# Fitting a helical minibinder to a bacterial repressor

How does a small protein grip a surface where acids, bases and histidines lie among a few hydrophobic side chains? That is the problem posed by this site on a transcriptional repressor from Actinomycetes, where any polar group a binder covers gives up water and needs a partner in return.

Target sequence: MVSTDWKTDLRQRGYRLTPQRQLVLEAVETLEHATPDDILGEVRRTASGVNISTVYRTLELLEELGLVSHAHLGHGAPTYHLADRHHHLHLVCRDCGEVIEADVAVAAEFTAKLRADFGFETDMKHFAIFGRCERCGKEAPSSAGPAASAPGDPGARDT

The starting design, a 65-residue minibinder, meets the site with two helices: PPPPSPELIDYRRRLRALQGWYRAEERKFRAVRGTGSAAEANSRQELRDLRELIERFQRKVRAAQ

Computed backbone of the complex, before any changes:
Amino acid sequence: MVSTDWKTDLRQRGYRLTPQRQLVLEAVETLEHATPDDILGEVRRTASGVNISTVYRTLELLEELGLVSHAHLGHGAPTYHLADRHHHLHLVCRDCGEVIEADVAVAAEFTAKLRADFGFETDMKHFAIFGRCERCGKEAPSSAGPAASAPGDPGARDT
Amino acid sequence: PPPPSPELIDYRRRLRALQGWYRAEERKFRAVRGTGSAAEANSRQELRDLRELIERFQRKVRAAQ
């Protein structure tokens, strides 16, 4: 989505990036899921004097600003990608471990009630809710999950 | 003992990567040490910069419980 200009987003928030920091962000956008080494190579096409320390410092800043995120794909060094600008709730299935990302707006009434009833200011940055996903609910308890899954169940014999 | 948090695991991984870059830069510095060149000066500065990053992440590791 090149039309969602990160410059416009930062300007609305009162920030501007230095030219070197801008090159790092653009490299993350171009490469998608790049290691710091990959990012360094891309940046050096334009600014040959940039060092890996500058890339690391810049990535840390961009993460603090919410413009990039990292992931561990089993390689040791993290890979970076543009952050989703929408905050997400994580719904975690305790049975299968699936993680569902939901719009944080889903919890708006809940957080408003916590504030109203308890004066509690909820931190929604890393909010996770543990439960059971629809697939696990359909297979085990919702349709045929009697506690007595006995072998002699007549239902097992009717085709 | 309690399992390490995801935050602690992440900080340790980043620290390990930075230490690898520091060791690679040390090897570069040995090749240019004593030359008085721009390459020597740049490498010396990068070692300082990497050391500062390593120290920052060492503090993050110690603070994460």
């Amino acid at each position: 989505m090149v039309s969602t200009d990160w410059k416009t987003d930062l300007r609305q928030r009162g920030y501007r990036l230095t030219p070197q920091r801008q090159l790092v962000l653009e490299a993350v956008e171009t490469l998608e899921h790049a290691t710091p080494d990959d990012i360094l190579g891309e940046v050096r096409r334009t600014a040959s004097g940039v060092n890996i320390s500058t890339v690391y410092r810049t990535l840390e800043l961009l993460e603090e600003l919410g413009l990039v995120s990292h992931a561990h794909l089993g390689h040791g060094a993290p890979t970076y990608h543009l952050a989703d600008r929408h905050h997400h709730l994580h719904l975690v299935c305790r049975d299968c471990g699936e993680v569902i990302e939901a719009d944080v707006a889903v919890a708006a009434e809940f957080t408003a009630k916590l504030r109203a009833d308890f004066g509690f200011e909820t931190d929604m940055k890393h909010f996770a809710i543990f439960g059971r996903c629809e697939r696990c609910g359909k297979e085990a308890p919702s349709s045929a999950g009697p506690a007595a899954s006995a072998p002699g169940d007549p239902g097992a014999r009717d085709t | 003992p309690p399992p390490p948090s995801p935050e602690l695991i992440d900080y340790r991984r980043r620290l390990r990567a930075l230490q690898g870059w520091y060791r690679a830069e040390e090897r570069k510095f040995r090749a240019v040490r004593g030359t008085g060149s721009a390459a020597e000066a740049n490498s010396r500065q990068e070692l300082r910069d990497l050391r500062e990053l390593i120290e920052r992440f060492q503090r993050k590791v110690r603070a994460a419980q």

Nothing here is measured: the structures are computed, and each mutation's effect is inferred from how a model rates the interface. Each mutant is built on the running best and compared with it, beginning with the starting design.

## The middle of the second helix and the histidine patch

What does L to D at position 53, in the binder's second helix, do?

Result: A large predicted loss. The leucine packs against target S53 and R57, whereas the mutant has no reliable pose. Aspartate might seem a natural partner for arginine, but this spot probably calls for nonpolar packing.

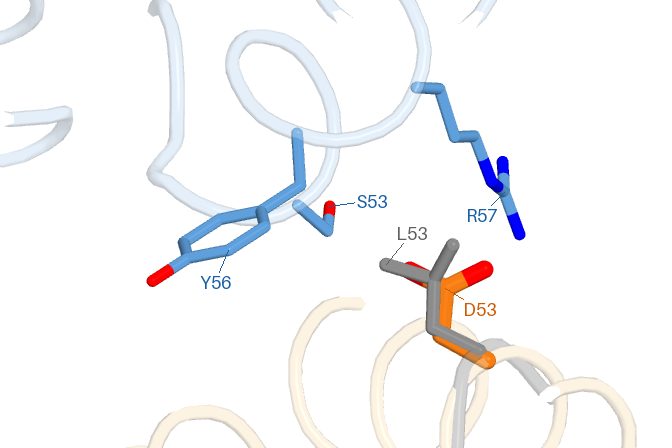
L to D at position 53, overlaid on the earlier pose, with the old side chain gray, the new one orange and target S53, Y56 and R57 blue. These views use one predicted model apiece and draw its polar contacts as dashes; some don't hold up in repeat predictions, and the text doesn't count them.

How about D to E at position 10, in the first helix?

Result: Predicted affinity is much lower. Both acids hydrogen-bond to target H70 and H72 and rest against H70, and binder N42 even gains a hydrogen bond to target N51. The contacts do not explain the loss.

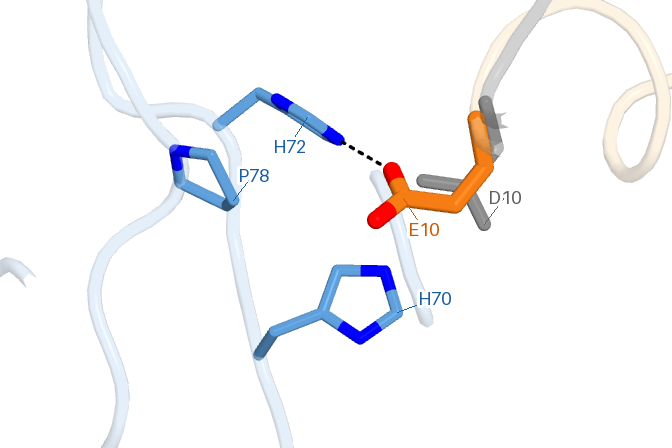
D to E at position 10 beside target H70, H72 and P78, with the old binder overlaid on the new pose.

What follows from L replacing the acid in the second helix, D to L at position 49?

Result: This is expected to reduce affinity sharply. The aspartate lies against target R57 and forms a salt bridge with it. Leucine offers no polar partner, which may be why the model cannot place the mutant with confidence.

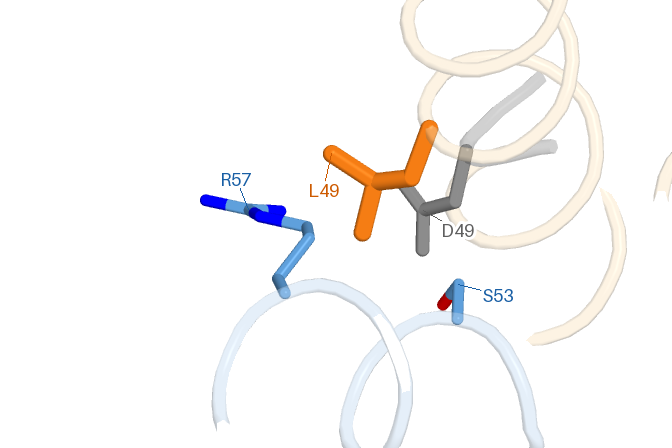
D to L at position 49, with target S53 and R57.

And L to T at position 53?

Result: The predicted loss is large, and no dependable pose emerges. Threonine is uncharged, so charge alone cannot account for the losses here. Like aspartate, it is probably too short and polar to replace leucine against target S53 and R57.

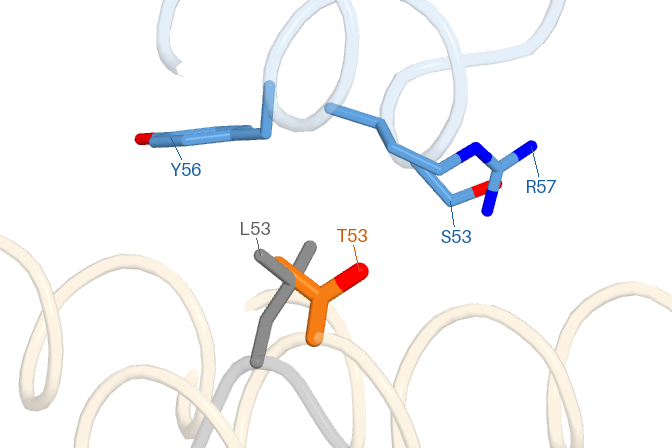
L to T at position 53, with target S53, Y56 and R57.

What happens with D to Y at position 10?

Result: Predicted affinity falls steeply. Aspartate's hydrogen bonds to target H70 and H72 give way to an uncertain pose. Since glutamate also loses, this position may need aspartate's short reach.

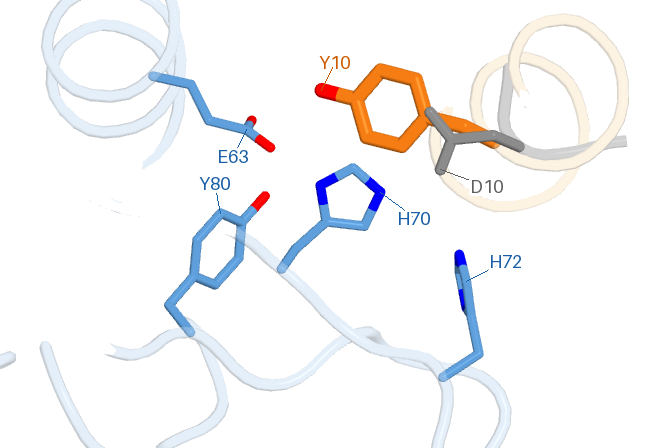
D to Y at position 10, overlaid on the earlier pose, with target E63, H70, H72 and Y80.

## Along the face of the second helix

How does D to Q at position 49 fare?

Result: A large predicted loss, with no convincing pose. Glutamine could in principle hydrogen-bond to target R57, but it is neutral and longer than the aspartate that pairs there. Either difference might matter.

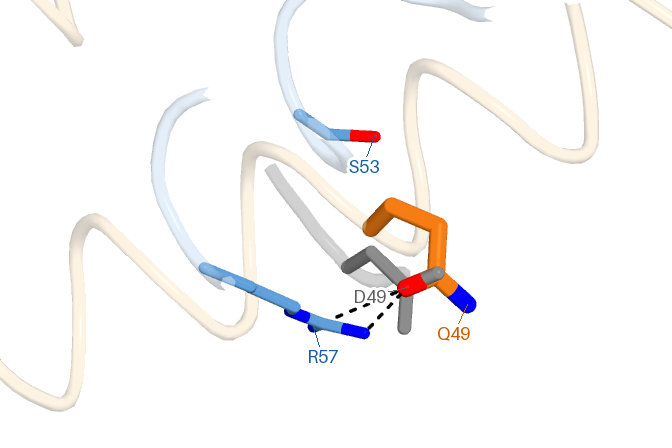
D to Q at position 49, with target S53 and R57.

What about L to Y at position 53?

Result: The mutation is expected to reduce affinity greatly, and the binder's placement becomes uncertain. A rigid ring may not fit where leucine meets target S53 and R57. With smaller and larger replacements both losing, shape appears to matter here.

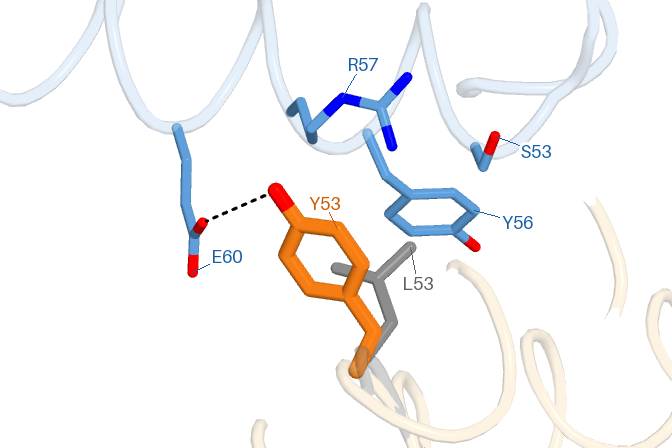
L to Y at position 53, with target S53, Y56, R57 and E60.

What is the effect of E to I at position 52?

Result: Predicted affinity is far lower. The glutamate forms a second salt bridge to target R57, which isoleucine cannot do, and the model finds no trustworthy pose. The missing charge is a plausible cause.

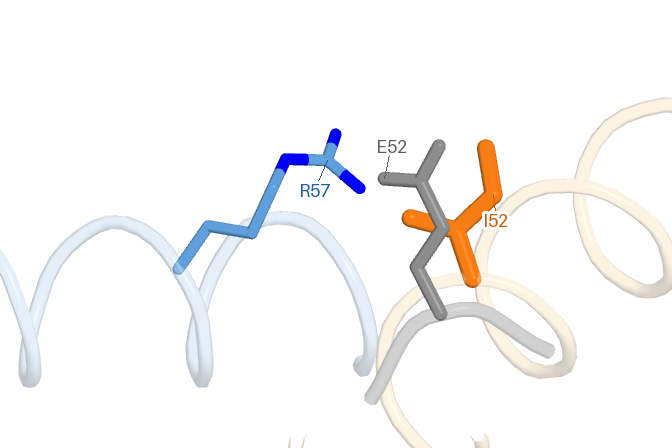
E to I at position 52, with target R57.

Does E to D at position 46 make a difference?

Result: Yes, a large predicted loss. The glutamate packs on target N51 and S53 and hydrogen-bonds to both the backbone and side chain of S53. Aspartate, one carbon shorter, yields no reliable pose, perhaps because it cannot reach these partners.

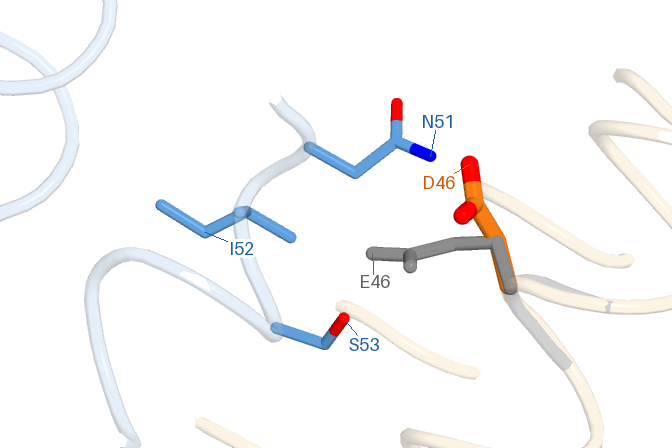
E to D at position 46, overlaid on the earlier pose, with target N51, I52 and S53.

What do we get from D to N at position 49?

Result: Predicted affinity is about the same, and the running best stays. Asparagine still lies against target R57, with a hydrogen bond in place of the salt bridge. Set beside leucine and glutamine, this suggests that being short and polar matters more here than being charged.

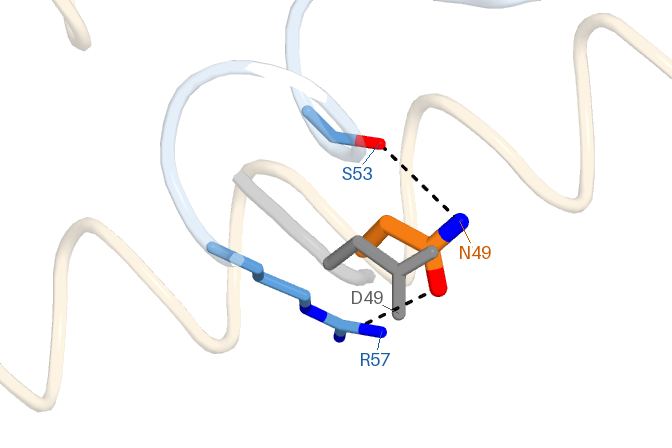
D to N at position 49, with target S53 and R57.

And E to S at position 52?

Result: A steep predicted loss. The salt bridge to target R57 disappears, and serine makes no lasting contact with the target. Polar and nonpolar replacements both lose, so this design probably relies on glutamate's reach and charge.

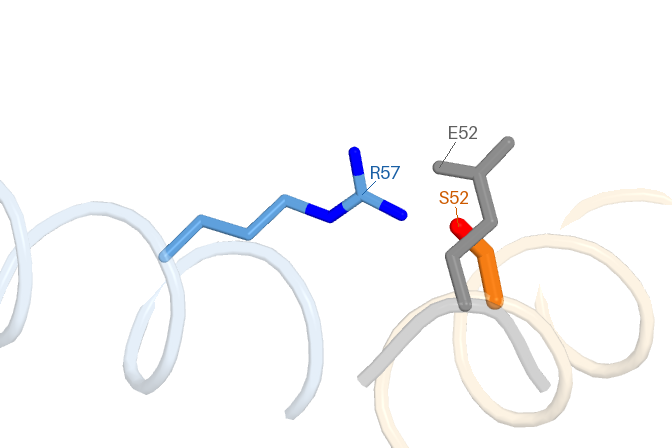
E to S at position 52, with target R57.

What does R to E at position 56 bring?

Result: It is expected to enhance affinity, and the mutant becomes the running best. The arginine forms a salt bridge with target E60 but sits near the like charge of target R57. Glutamate reverses this, pairing with R57 while lying near E60.

Favoring R57 may be the better trade, though the first helix adjusts too. Binder R14 gains a hydrogen bond to target Y56, and binder A17 packs on target A77. Binder W21 trades packing on target D37 for P36, and binder R13 loses its hydrogen bond to target H72.

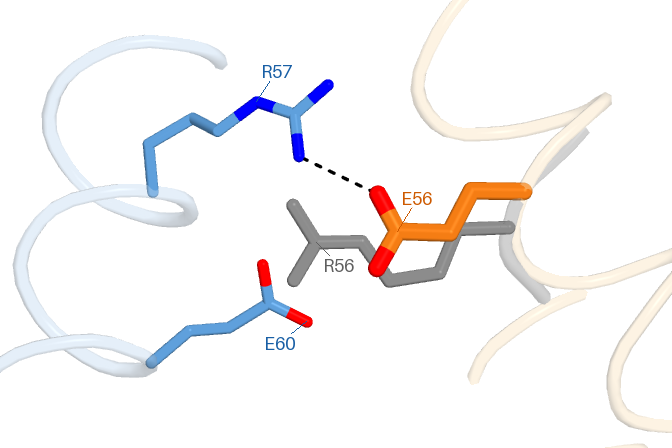
R to E at position 56, with target R57 and E60.

## The first helix

With E56 now in the binder, what does W to I at position 21 do?

Result: Predicted affinity is lower. The tryptophan packs on target P36, I52 and Y56 and hydrogen-bonds to D37, while isoleucine keeps only I52 and Y56. The pose shifts, binder R14 and F57 lose contacts with target Y56, and binder E46 stops packing on target S53. The broad ring probably helps seat both helices.

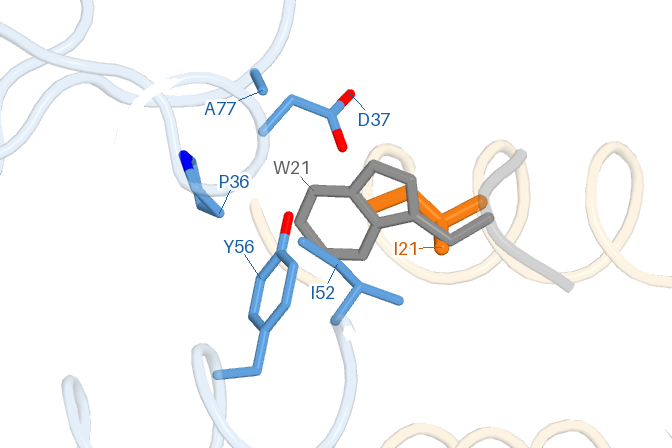
W to I at position 21, with target P36, D37, I52, Y56 and A77.

How about R to M at position 13?

Result: A predicted gain, carried forward in the running best. Both side chains pack on target H72, so the contacts alone do not explain it. With arginine's hydrogen bond already gone, methionine may supply the same packing without the cost of partly burying a charge.

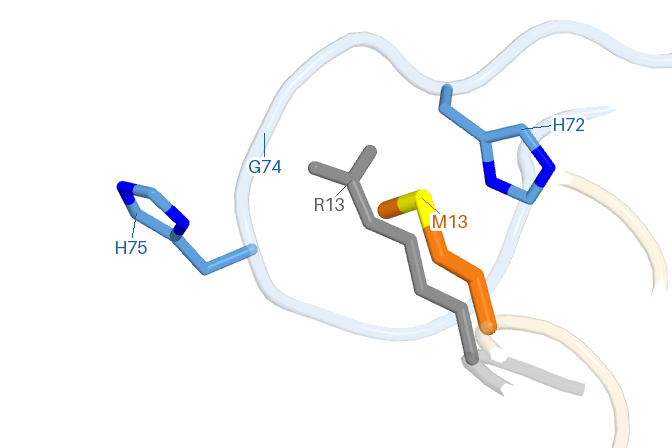
R to M at position 13, with target H72, G74 and H75.

## The second helix near target S53

In a binder carrying M13 and E56, how does E to D at position 46 fare?

Result: The mutation is expected to reduce affinity. Glutamate hydrogen-bonds to the backbone of target I52 and S53 and to the S53 side chain. Aspartate instead forms a salt bridge with target R44 and packs on I52, while binder D49 takes over the backbone bonds. Binder W21 loses its contacts with target D37 and Y56, and binder L50 no longer packs on target S53. The shorter acid seems to rearrange the interface at a net cost.

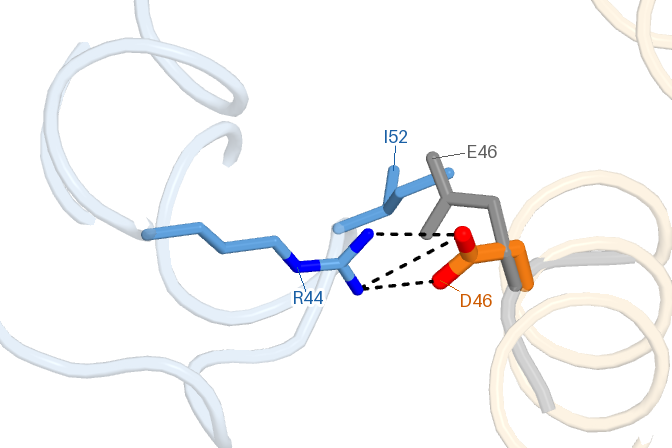
E to D at position 46 beside target R44 and I52, with the old binder overlaid on the new pose.

And D to N at position 49 in this same background?

Result: Predicted affinity is essentially unchanged, so the mutation is not kept. Aspartate now only grazes target S53, and asparagine hydrogen-bonds to it. An added hydrogen bond need not bring a predicted gain.

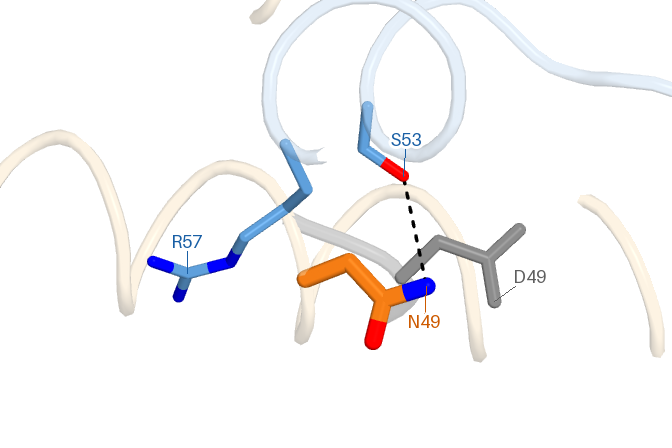
D to N at position 49, with target S53 and R57.

## What this target wants

The best design overall carries R to E at position 56 and R to M at position 13. Its modelled interface is confident, and its predicted affinity is far higher than at the start.

Final sequence: PPPPSPELIDYRMRLRALQGWYRAEERKFRAVRGTGSAAEANSRQELRDLRELIEEFQRKVRAAQ

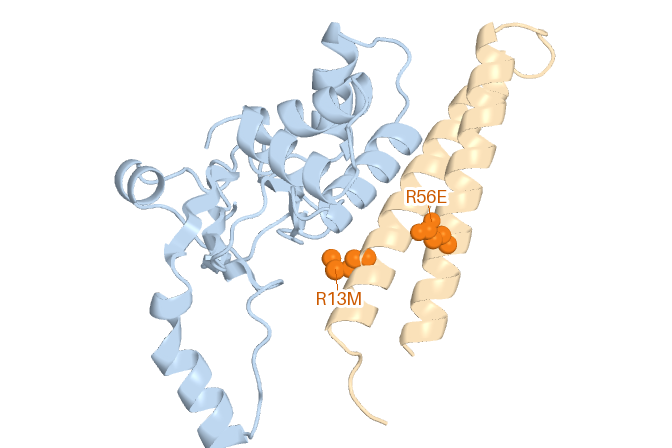
The final complex, with the target pale blue, the binder pale orange and the side chains that differ from the start as orange spheres.

On the binder's first helix, the predictions favor a short acid at position 10 for target H70 and H72, methionine over arginine at 13 against H72, and tryptophan at 21 spanning P36, D37, I52 and Y56. Binder R14, L18, L50 and F57 also line the interface but are untested.

On the second helix, they favor glutamate at 46 to reach the backbone of target I52 and S53, aspartate or asparagine at 49, and leucine at 53 against target S53, Y56 and R57. Glutamate is preferred at 52 and 56, although neither keeps a steady salt bridge to target R57 in the final model.

The changes to avoid, by these predictions, are lengthening the side chain at 10 or 49, shrinking it at 21 or 46, removing the acid at 52, and putting a short polar or bulky aromatic residue at 53. Keeping the charge is no guarantee, since a single carbon of length can bring a large predicted loss.